The surface covered by our binder was a stretch of beta sheet and its adjoining loops on the H/ACA RNA-protein complex protein Gar1, from a Candidatus Methanomethylophilaceae archaeon. It offered hydrophobic side chains, several basic residues and backbone groups available for hydrogen bonding.

Here is the target sequence: MDYLGEVETITHDGKIIVRAVTTPDVNNTVFDSLEHKIGTVKRVFGPVDSPYVTVLPTTKADLNGYLNKKTYFKGENRNGKDKGRRGRN

And here is the nanobody we began with: EVQLVESGGGLVQPGGSLRLSCAASGRTSSTDNSGWYRQAPGKGRELVAGIFEEVGITGYADSVKGRFTISRDNAKNTLYLQMNSLRPEDTAVYYCAFAKGENVYWRVEDEDYWGQGTLVTVSS

This is the structural model for those sequences.
């Protein structure tokens, strides 16, 4: 698992927003520091060097408990891939 | 498709204020990535401010932080840039831009739609 970043905010409609240090792929699985699944990546946006990542959580309950927590992700490839534009659909 | 029309540019003295508007028409969404860019004579187009309306997150170039504010009025389908404490180095053609998709950064090459630009001149 690779470090993704810290949870910065929770949206009113129940999405987790992570301020990331790397770019994951859409649909990558996101975990807490204890390797419990938090949810999946829905969207990447914002600054190129430190993007925001929208995570769709596996449960809608008690999401504020994630605020300021470190997050991790599993993907097909390791970090270091191009940070180019993706996901136009 | 999306069409964008900027307005609100003009000549202003240093320390003055302007509010730019970007009227958008066509298929827009709160999940669209949008922003304001500017291009000074002889220079490349650069990010001024970005906004991702779905979550209300904004970002600014360091040179304008604290002086400029980006906002979007979804009812009017209009993107705004409030520019305060203007300086001569803010002189440029200002463009609004929109982009669709799941991996869309605030940068020129990721933007899908551009307006024609509005000139802002800051001079004594």
């Amino acid at each position: 698992m690779d470090y993704l970043g810290e949870v910065e905010t929770i949206t009113h409609d129940g999405k987790i927003i992570v301020r990331a240090v790397t770019t994951p792929d859409v649909n990558n699985t996101v975990f807490d520091s204890l390797e419990h699944k938090i949810g999946t990546v829905k969207r990447v946006f914002g600054p190129v060097d430190s993007p925001y990542v929208t995570v769709l959580p596996t449960t809608k309950a008690d999401l504020n408990g994630y605020l300021n927590k470190k997050t991790y992700f599993k993907g097909e490839n390791r970090n270091g891939k191009d940070k180019g534009r993706r996901g136009r659909n | 498709e999306v069409q964008l029309v900027e307005s609100g540019g003009g000549l202003v003295q240093p320390g003055g204020s302007l509010r730019l508007s970007c009227a958008a028409s066509g298929r827009t969404s709160s999940t669209d990535n949008s922003g304001w860019y500017r291009q000074a004579p002889g220079k490349g187009r650069e990010l001024v401010a970005g906004i991702f309306e779905e979550v209300g997150i904004t970002g600014y170039a360091d040179s304008v932080k604290g002086r400029f504010t980006i906002s979007r009025d979804n009812a009017k389908n209009t993107l705004y840039l409030q520019m305060n404490s203007l300086r001569p180095e803010d002189t440029a053609v200002y463009y609004c831009a929109f982009a669709k998709g799941e991996n869309v950064y605030w940068r020129v090459e990721d933007e899908d739609y551009w307006g024609q630009g509005t000139l802002v001149t800051v001079s004594s």

Residues are numbered sequentially along each chain, without an antibody scheme. The structures were computed, and so was every shift in binding; none was checked by experiment.

At the outset, the binder's CDR2 lay against the sheet around target Phe45, while CDR3 ran along the target from Lys42 to Val48. A script chose each replacement and applied it to the best design so far, which I'll call the parent.

## Step 1: Trp106Ala

Under Trp106Ala, predicted binding was far worse. In the parent, this CDR3 tryptophan rested on target Gly46 and Pro47, and its backbone hydrogen-bonded to that of Gly46. The alanine variant could not be placed reliably on the target. Alanine can make the same backbone bond, so I'd infer that the broad ring mattered, perhaps as a cover for the glycine and proline.

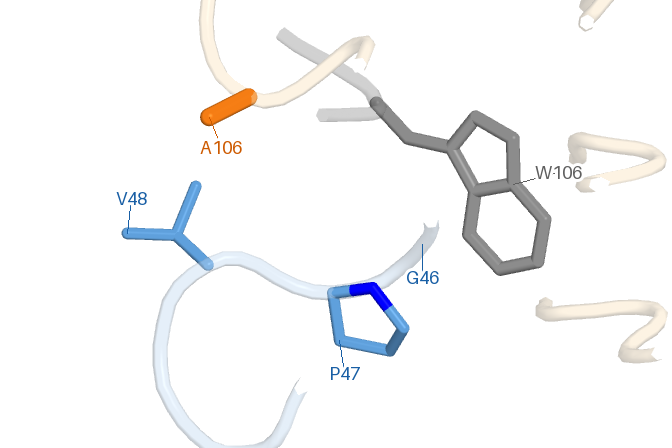
Trp106Ala is overlaid on the parent's pose, with the old side chain gray, the new one orange, and target Gly46, Pro47 and Val48 blue. These views use one predicted model apiece and draw its polar contacts as dashes; the text goes by what most predictions agree on, which may be fewer bonds.

## Step 2: Gly101Ile

Adding Gly101Ile to the binder was expected to weaken binding. The glycine, also in CDR3, used its backbone to hydrogen-bond with target Arg43. With isoleucine, no trustworthy arrangement of the complex emerged. Glycine takes little room and allows unusual backbone angles, and a bulky residue may have compromised either property.

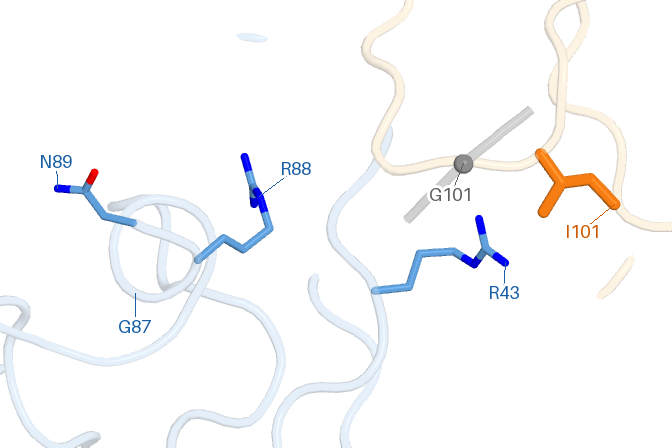
Gly101Ile is shown with target Arg43, Gly87, Arg88 and Asn89.

## Step 3: Ile57Leu

The Ile57Leu replacement hurt modelled binding. In CDR2, the isoleucine sat against two aromatic residues of the target, Phe45 and Tyr52. The leucine variant's position was too uncertain to read contacts from. Leucine is just as large and similarly greasy but branches farther from the backbone, which suggested that shape counted here.

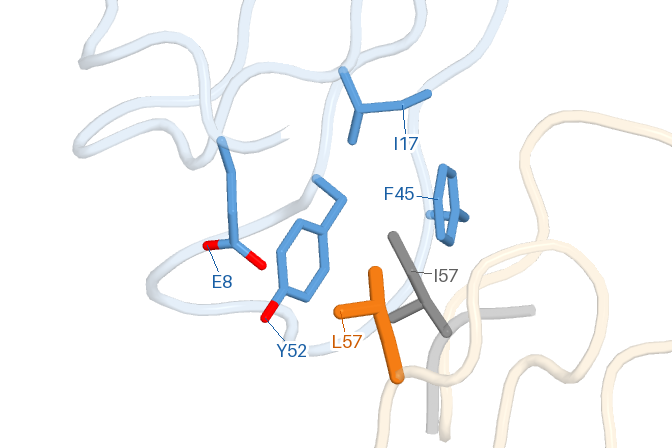
Ile57Leu appears beside target Ile17, Phe45 and Tyr52.

## Step 4: Ile57Thr

With Ile57Thr, computed binding was worse. We again went from contact with target Phe45 and Tyr52 to a complex with no dependable geometry. Threonine branches where isoleucine does, but it is smaller and polar. Taken with leucine, it implied that this aromatic patch preferred isoleucine's shape and hydrophobic bulk together.

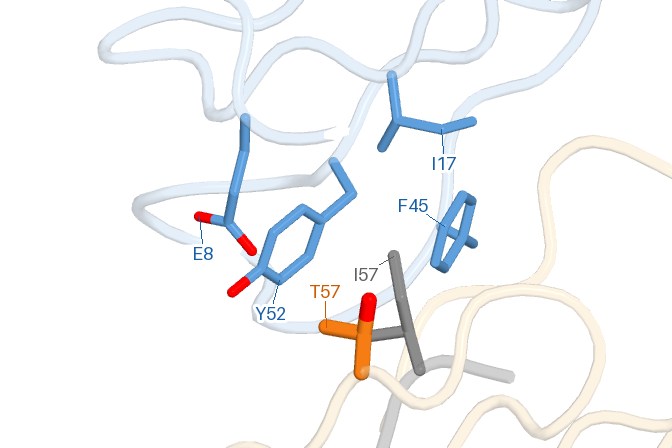
Ile57Thr is drawn with target Ile17, Phe45 and Tyr52.

## Step 5: Tyr105Phe

Putting Tyr105Phe into CDR3 was predicted to tighten binding. The tyrosine had lain against target Val44, Val48 and Pro51 and made a hydrogen bond to Thr23. Phenylalanine gave up that bond and kept the hydrophobic contacts.

Why might losing a hydrogen bond help? A hydroxyl has to shed water to enter an interface, and in such nonpolar surroundings the bond may not have repaid that cost. This variant became the parent.

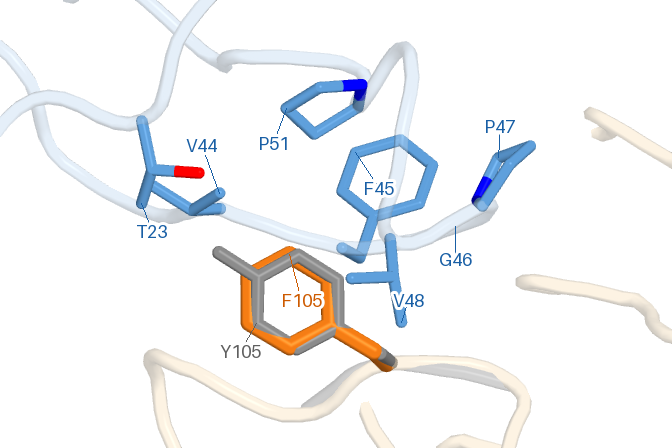
Tyr105Phe is shown among target Thr23, Val44, Val48 and Pro51.

## Step 6: Ile57Leu

The Ile57Leu replacement, now made alongside Phe105, hurt predicted binding badly. The parent's isoleucine still met target Phe45 and Tyr52, and the leucine version again lacked a credible placement. The improvement in CDR3 had apparently done nothing to relax the shape preference in CDR2.

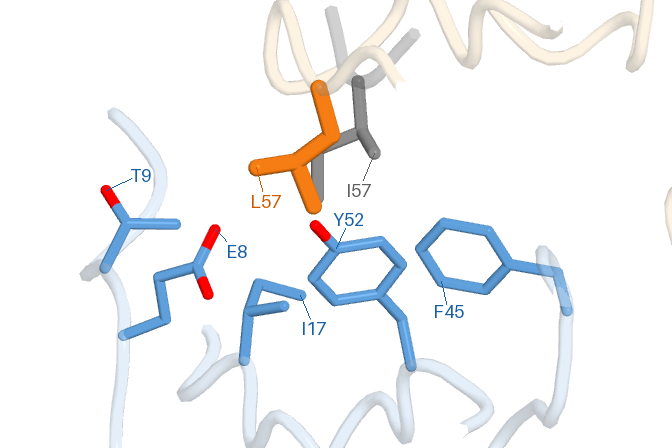
Ile57Leu is seen with target Glu8, Thr9, Ile17, Phe45 and Tyr52.

## Step 7: Lys100Ile

Under Lys100Ile, modelled binding was worse. This CDR3 lysine had no lasting contact with the target, and isoleucine only grazed target Arg88. Nearby, binder Asn103 settled against target Val44, and binder Val104 gained a backbone hydrogen bond with target Gly46. Those gains did not explain the decline, a reminder that extra contacts need not mean a better design.

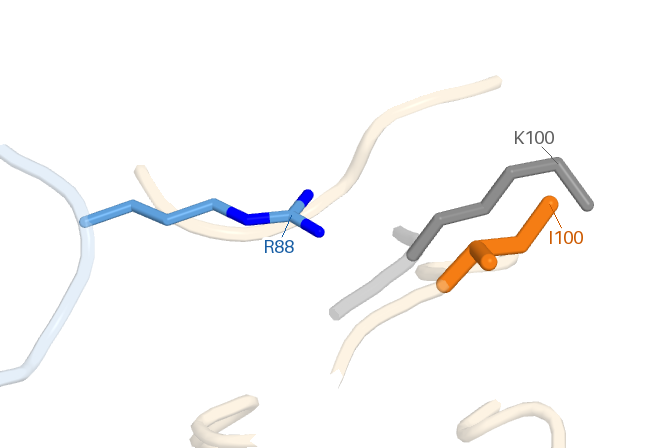
Lys100Ile is pictured with target Arg88.

## Step 8: Phe105Trp

Introducing Phe105Trp was expected to make binding much weaker. Phenylalanine had fitted against target Val44, Val48 and Pro51, whereas the tryptophan variant found no convincing seat. Having seen tyrosine, phenylalanine and tryptophan here, I'd infer that the site suited a compact ring with no polar group.

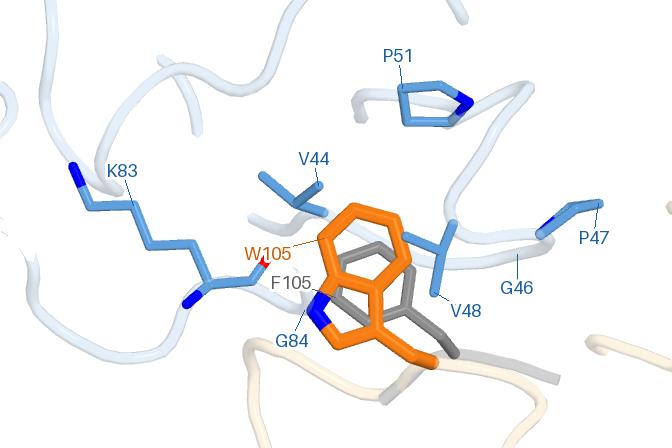
Phe105Trp appears with target Val44, Pro47, Val48 and Pro51.

## Step 9: Gly101Phe

The Gly101Phe replacement did large damage to computed binding. Glycine's backbone hydrogen bond to target Arg43 disappeared, and phenylalanine found no consistent partner in return. Next door, binder Glu102 lost its backbone bond with target Val44. The large side chain seemed to have disturbed how the loop lay along the target strand.

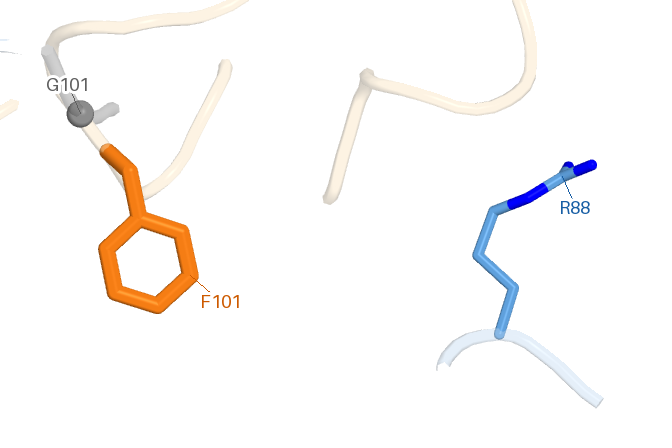
Gly101Phe is drawn with target Arg88.

## Step 10: Glu54Gln

With Glu54Gln, predicted binding was worse. In the parent, this CDR2 glutamate formed salt bridges with target Lys15 and Arg43. Glutamine, similar in size but neutral, merely brushed Lys15. The starting design had placed the glutamate near a like charge, target Asp13, but its attraction to the basic pair probably outweighed any repulsion.

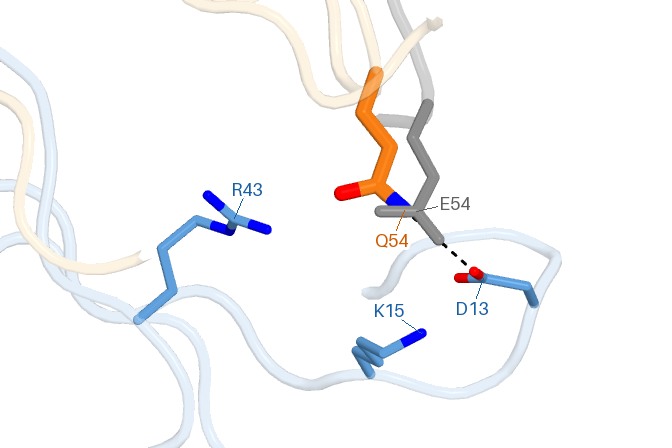
Glu54Gln is shown with target Asp13, Lys15 and Arg43.

## Step 11: Gly101Leu

Adding Gly101Leu was predicted to weaken binding. Leucine did find partners, Arg85 and Arg88 in the target's C-terminal tail, and binder Val104 gained a backbone bond with target Gly46. But the hydrogen bond to target Arg43 went, as did the one between binder Glu102 and target Val44. Contact with the tail looked like a poor exchange for bonds to the strand.

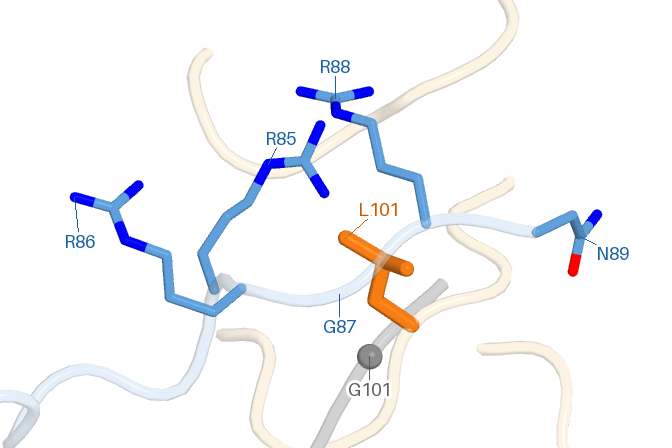
Gly101Leu appears alongside the target's tail, from Arg85 to Asn89.

## Step 12: Asn103Thr

The Asn103Thr replacement helped modelled binding. The CDR3 asparagine had only skimmed target Val26, Val44, Arg86 and Arg88, while threonine nestled against Val44. Elsewhere, binder Phe105 came into contact with target Thr23, and binder Arg107 left target Val48.

Threonine's methyl group is a reasonable partner for valine, and its branching favors an extended backbone, so either could have contributed. The new parent carried both Thr103 and Phe105.

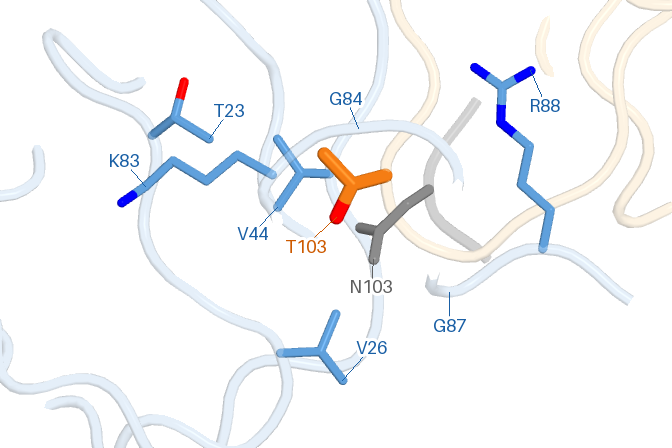
Asn103Thr is seen with target Thr23, Val26, Val44 and Arg88.

## Step 13: Gly101Phe

Under Gly101Phe, tried on this new parent, computed binding was worse. This time the ring leaned on target Arg86, and binder Arg107 returned to target Val48, but the backbone bond to target Arg43 was again lost. Isoleucine, leucine and phenylalanine had all fallen short, consistent with a loop that needed glycine's small size or flexibility.

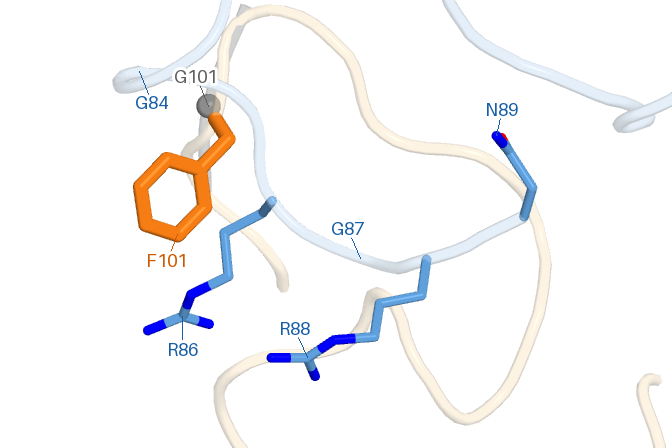
Gly101Phe is pictured with target Arg86, Gly87 and Arg88.

## Step 14: Ala99Val

Putting Ala99Val into the binder was expected to weaken binding greatly. Neither residue, near the start of CDR3, kept up any contact with the target. Yet the binder shifted its position, and its Val104 gained contact with target Phe45 and a backbone bond to Gly46. The effect was presumably indirect, with the extra bulk altering how the loop was supported.

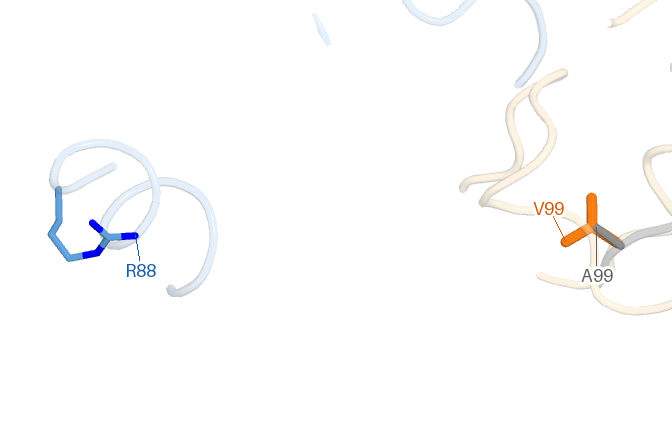
Ala99Val is shown with target Arg88.

## Step 15: Val104Asp

The Val104Asp replacement hurt predicted binding. Both residues made the same backbone hydrogen bond from CDR3 to target Val44, though Thr31, in the binder's CDR1, lost its contact with target Arg43. Valine favors the extended shape used in strand pairing more than aspartate does, which offered one possible explanation.

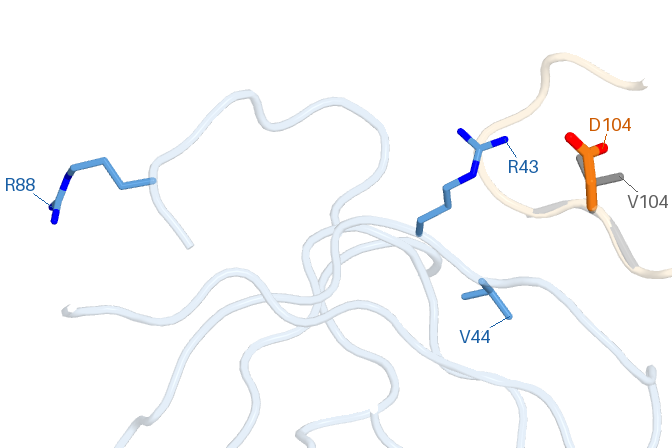
Val104Asp is drawn with target Arg43, Val44 and Arg88.

## Step 16: Phe52Tyr

With Phe52Tyr, modelled binding was essentially unaffected. Either ring at this CDR2 position lay against target Arg43 and Phe45, and tyrosine added a hydrogen bond to Arg43. That bond may have just covered the cost of taking the hydroxyl out of water. The parent kept its phenylalanine.

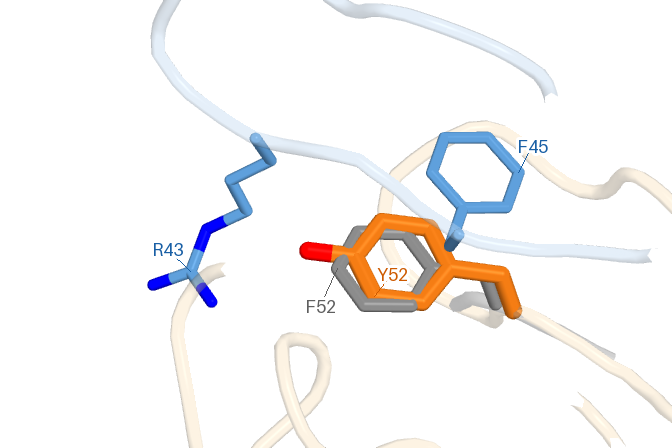
Phe52Tyr appears beside target Arg43 and Phe45.

## Step 17: Glu102Asp

Introducing Glu102Asp was predicted to make little difference to binding. The CDR3 glutamate had rested on target Val26; the shorter aspartate instead formed a salt bridge with target Arg43 and touched Gly87, while binder Thr31 lost contact with Arg43. The backbone bond to target Val44 survived. Gains and losses apparently cancelled, and the replacement was not carried forward.

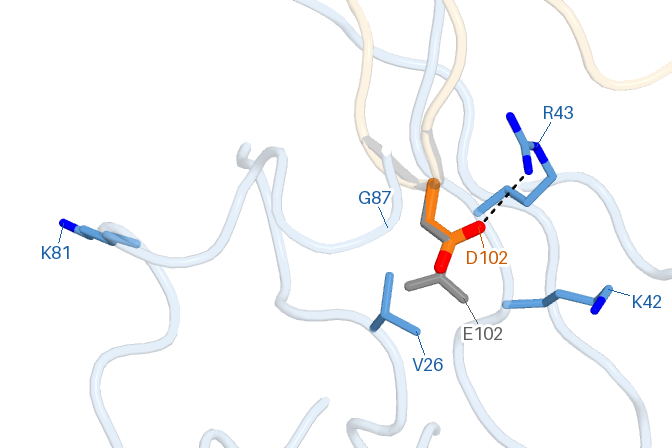
Glu102Asp is shown among target Val26, Lys42, Arg43 and Gly87.

## Step 18: Asp112Met

The Asp112Met replacement hurt computed binding severely. This CDR3 aspartate had formed a salt bridge with target Arg85 in the starting design, but had no persistent target partner in the current parent. The methionine variant could not be positioned with any assurance, so contacts left the result unexplained. The acid may have steadied the loop or complemented the target's basic tail.

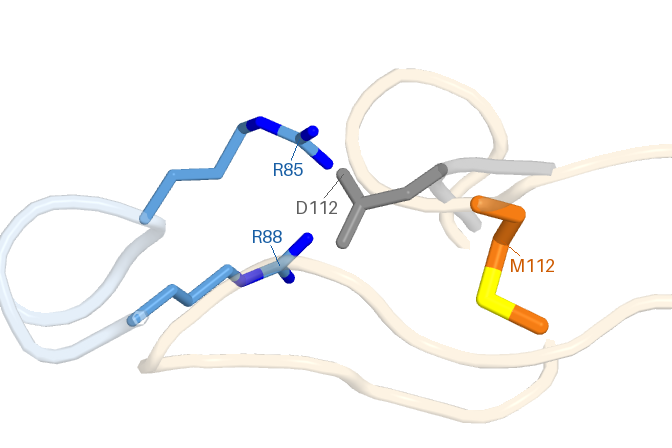
Asp112Met is overlaid on the parent's pose, with target Arg85 and Arg88.

## Step 19: Val104Met

Under Val104Met, predicted binding was worse. Methionine preserved the backbone bond to target Val44, so the contacts gave no clear cause. Since a charged residue and a hydrophobic one had both lost to valine, I suspect that its compact, branched shape helped hold CDR3 extended.

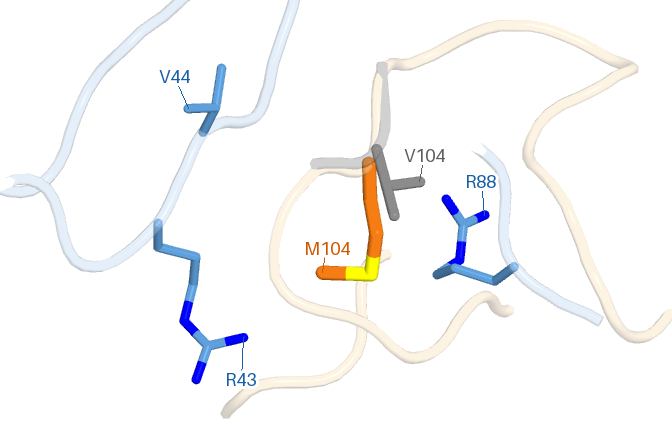
Val104Met is seen with target Arg43, Val44 and Arg88.

## The final design

The best design overall was the one from step 12, combining Tyr105Phe and Asn103Thr. It was predicted to bind far better than the starting nanobody, although confidence in its modelled interface was only moderate.

Here is its sequence: EVQLVESGGGLVQPGGSLRLSCAASGRTSSTDNSGWYRQAPGKGRELVAGIFEEVGITGYADSVKGRFTISRDNAKNTLYLQMNSLRPEDTAVYYCAFAKGETVFWRVEDEDYWGQGTLVTVSS

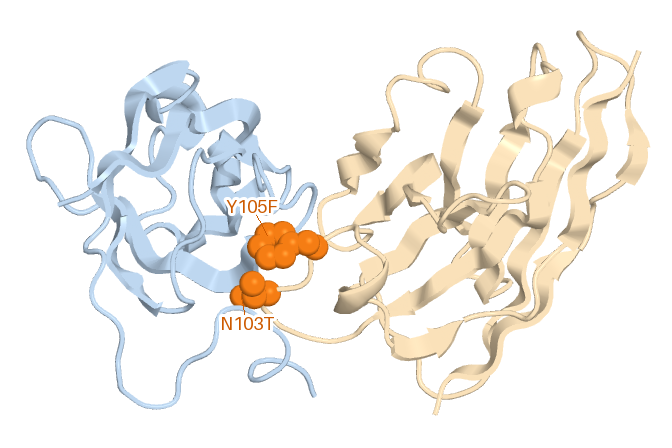
The whole final complex has the target in pale blue and the binder in pale orange, with the binder's Thr103 and Phe105 side chains as orange spheres.

So what did this target want from a binder? The predictions favored a CDR3 that paired with the target's backbone, through binder Glu102 and Val104 at target Val44, and binder Trp106 at target Gly46. Along that loop they favored glycine at 101, either acidic residue at 102, and the branched threonine and valine at 103 and 104. They preferred a plain phenyl ring at 105, against target Val44, Val48 and Pro51, and the broad tryptophan at 106, over target Gly46 and Pro47.

In CDR2, the predictions favored a negative charge at 54, facing target Lys15 and Arg43, and isoleucine at 57, against target Phe45 and Tyr52. Phenylalanine and tyrosine served about equally at binder position 52. The final interface also included binder Val55 on target Thr11, Ile17 and Phe45, binder Thr31 on target Arg43, and a salt bridge from binder Asp110 to target Arg88, though those positions were never varied.

The predictions argued against bulk at binder positions 99 and 101, a larger or more polar ring at 105, trimming 106 to alanine, and removing the acid at 54 or 112. What they rewarded was modest tuning of the nonpolar fit around target Val44, with the backbone pairing left intact.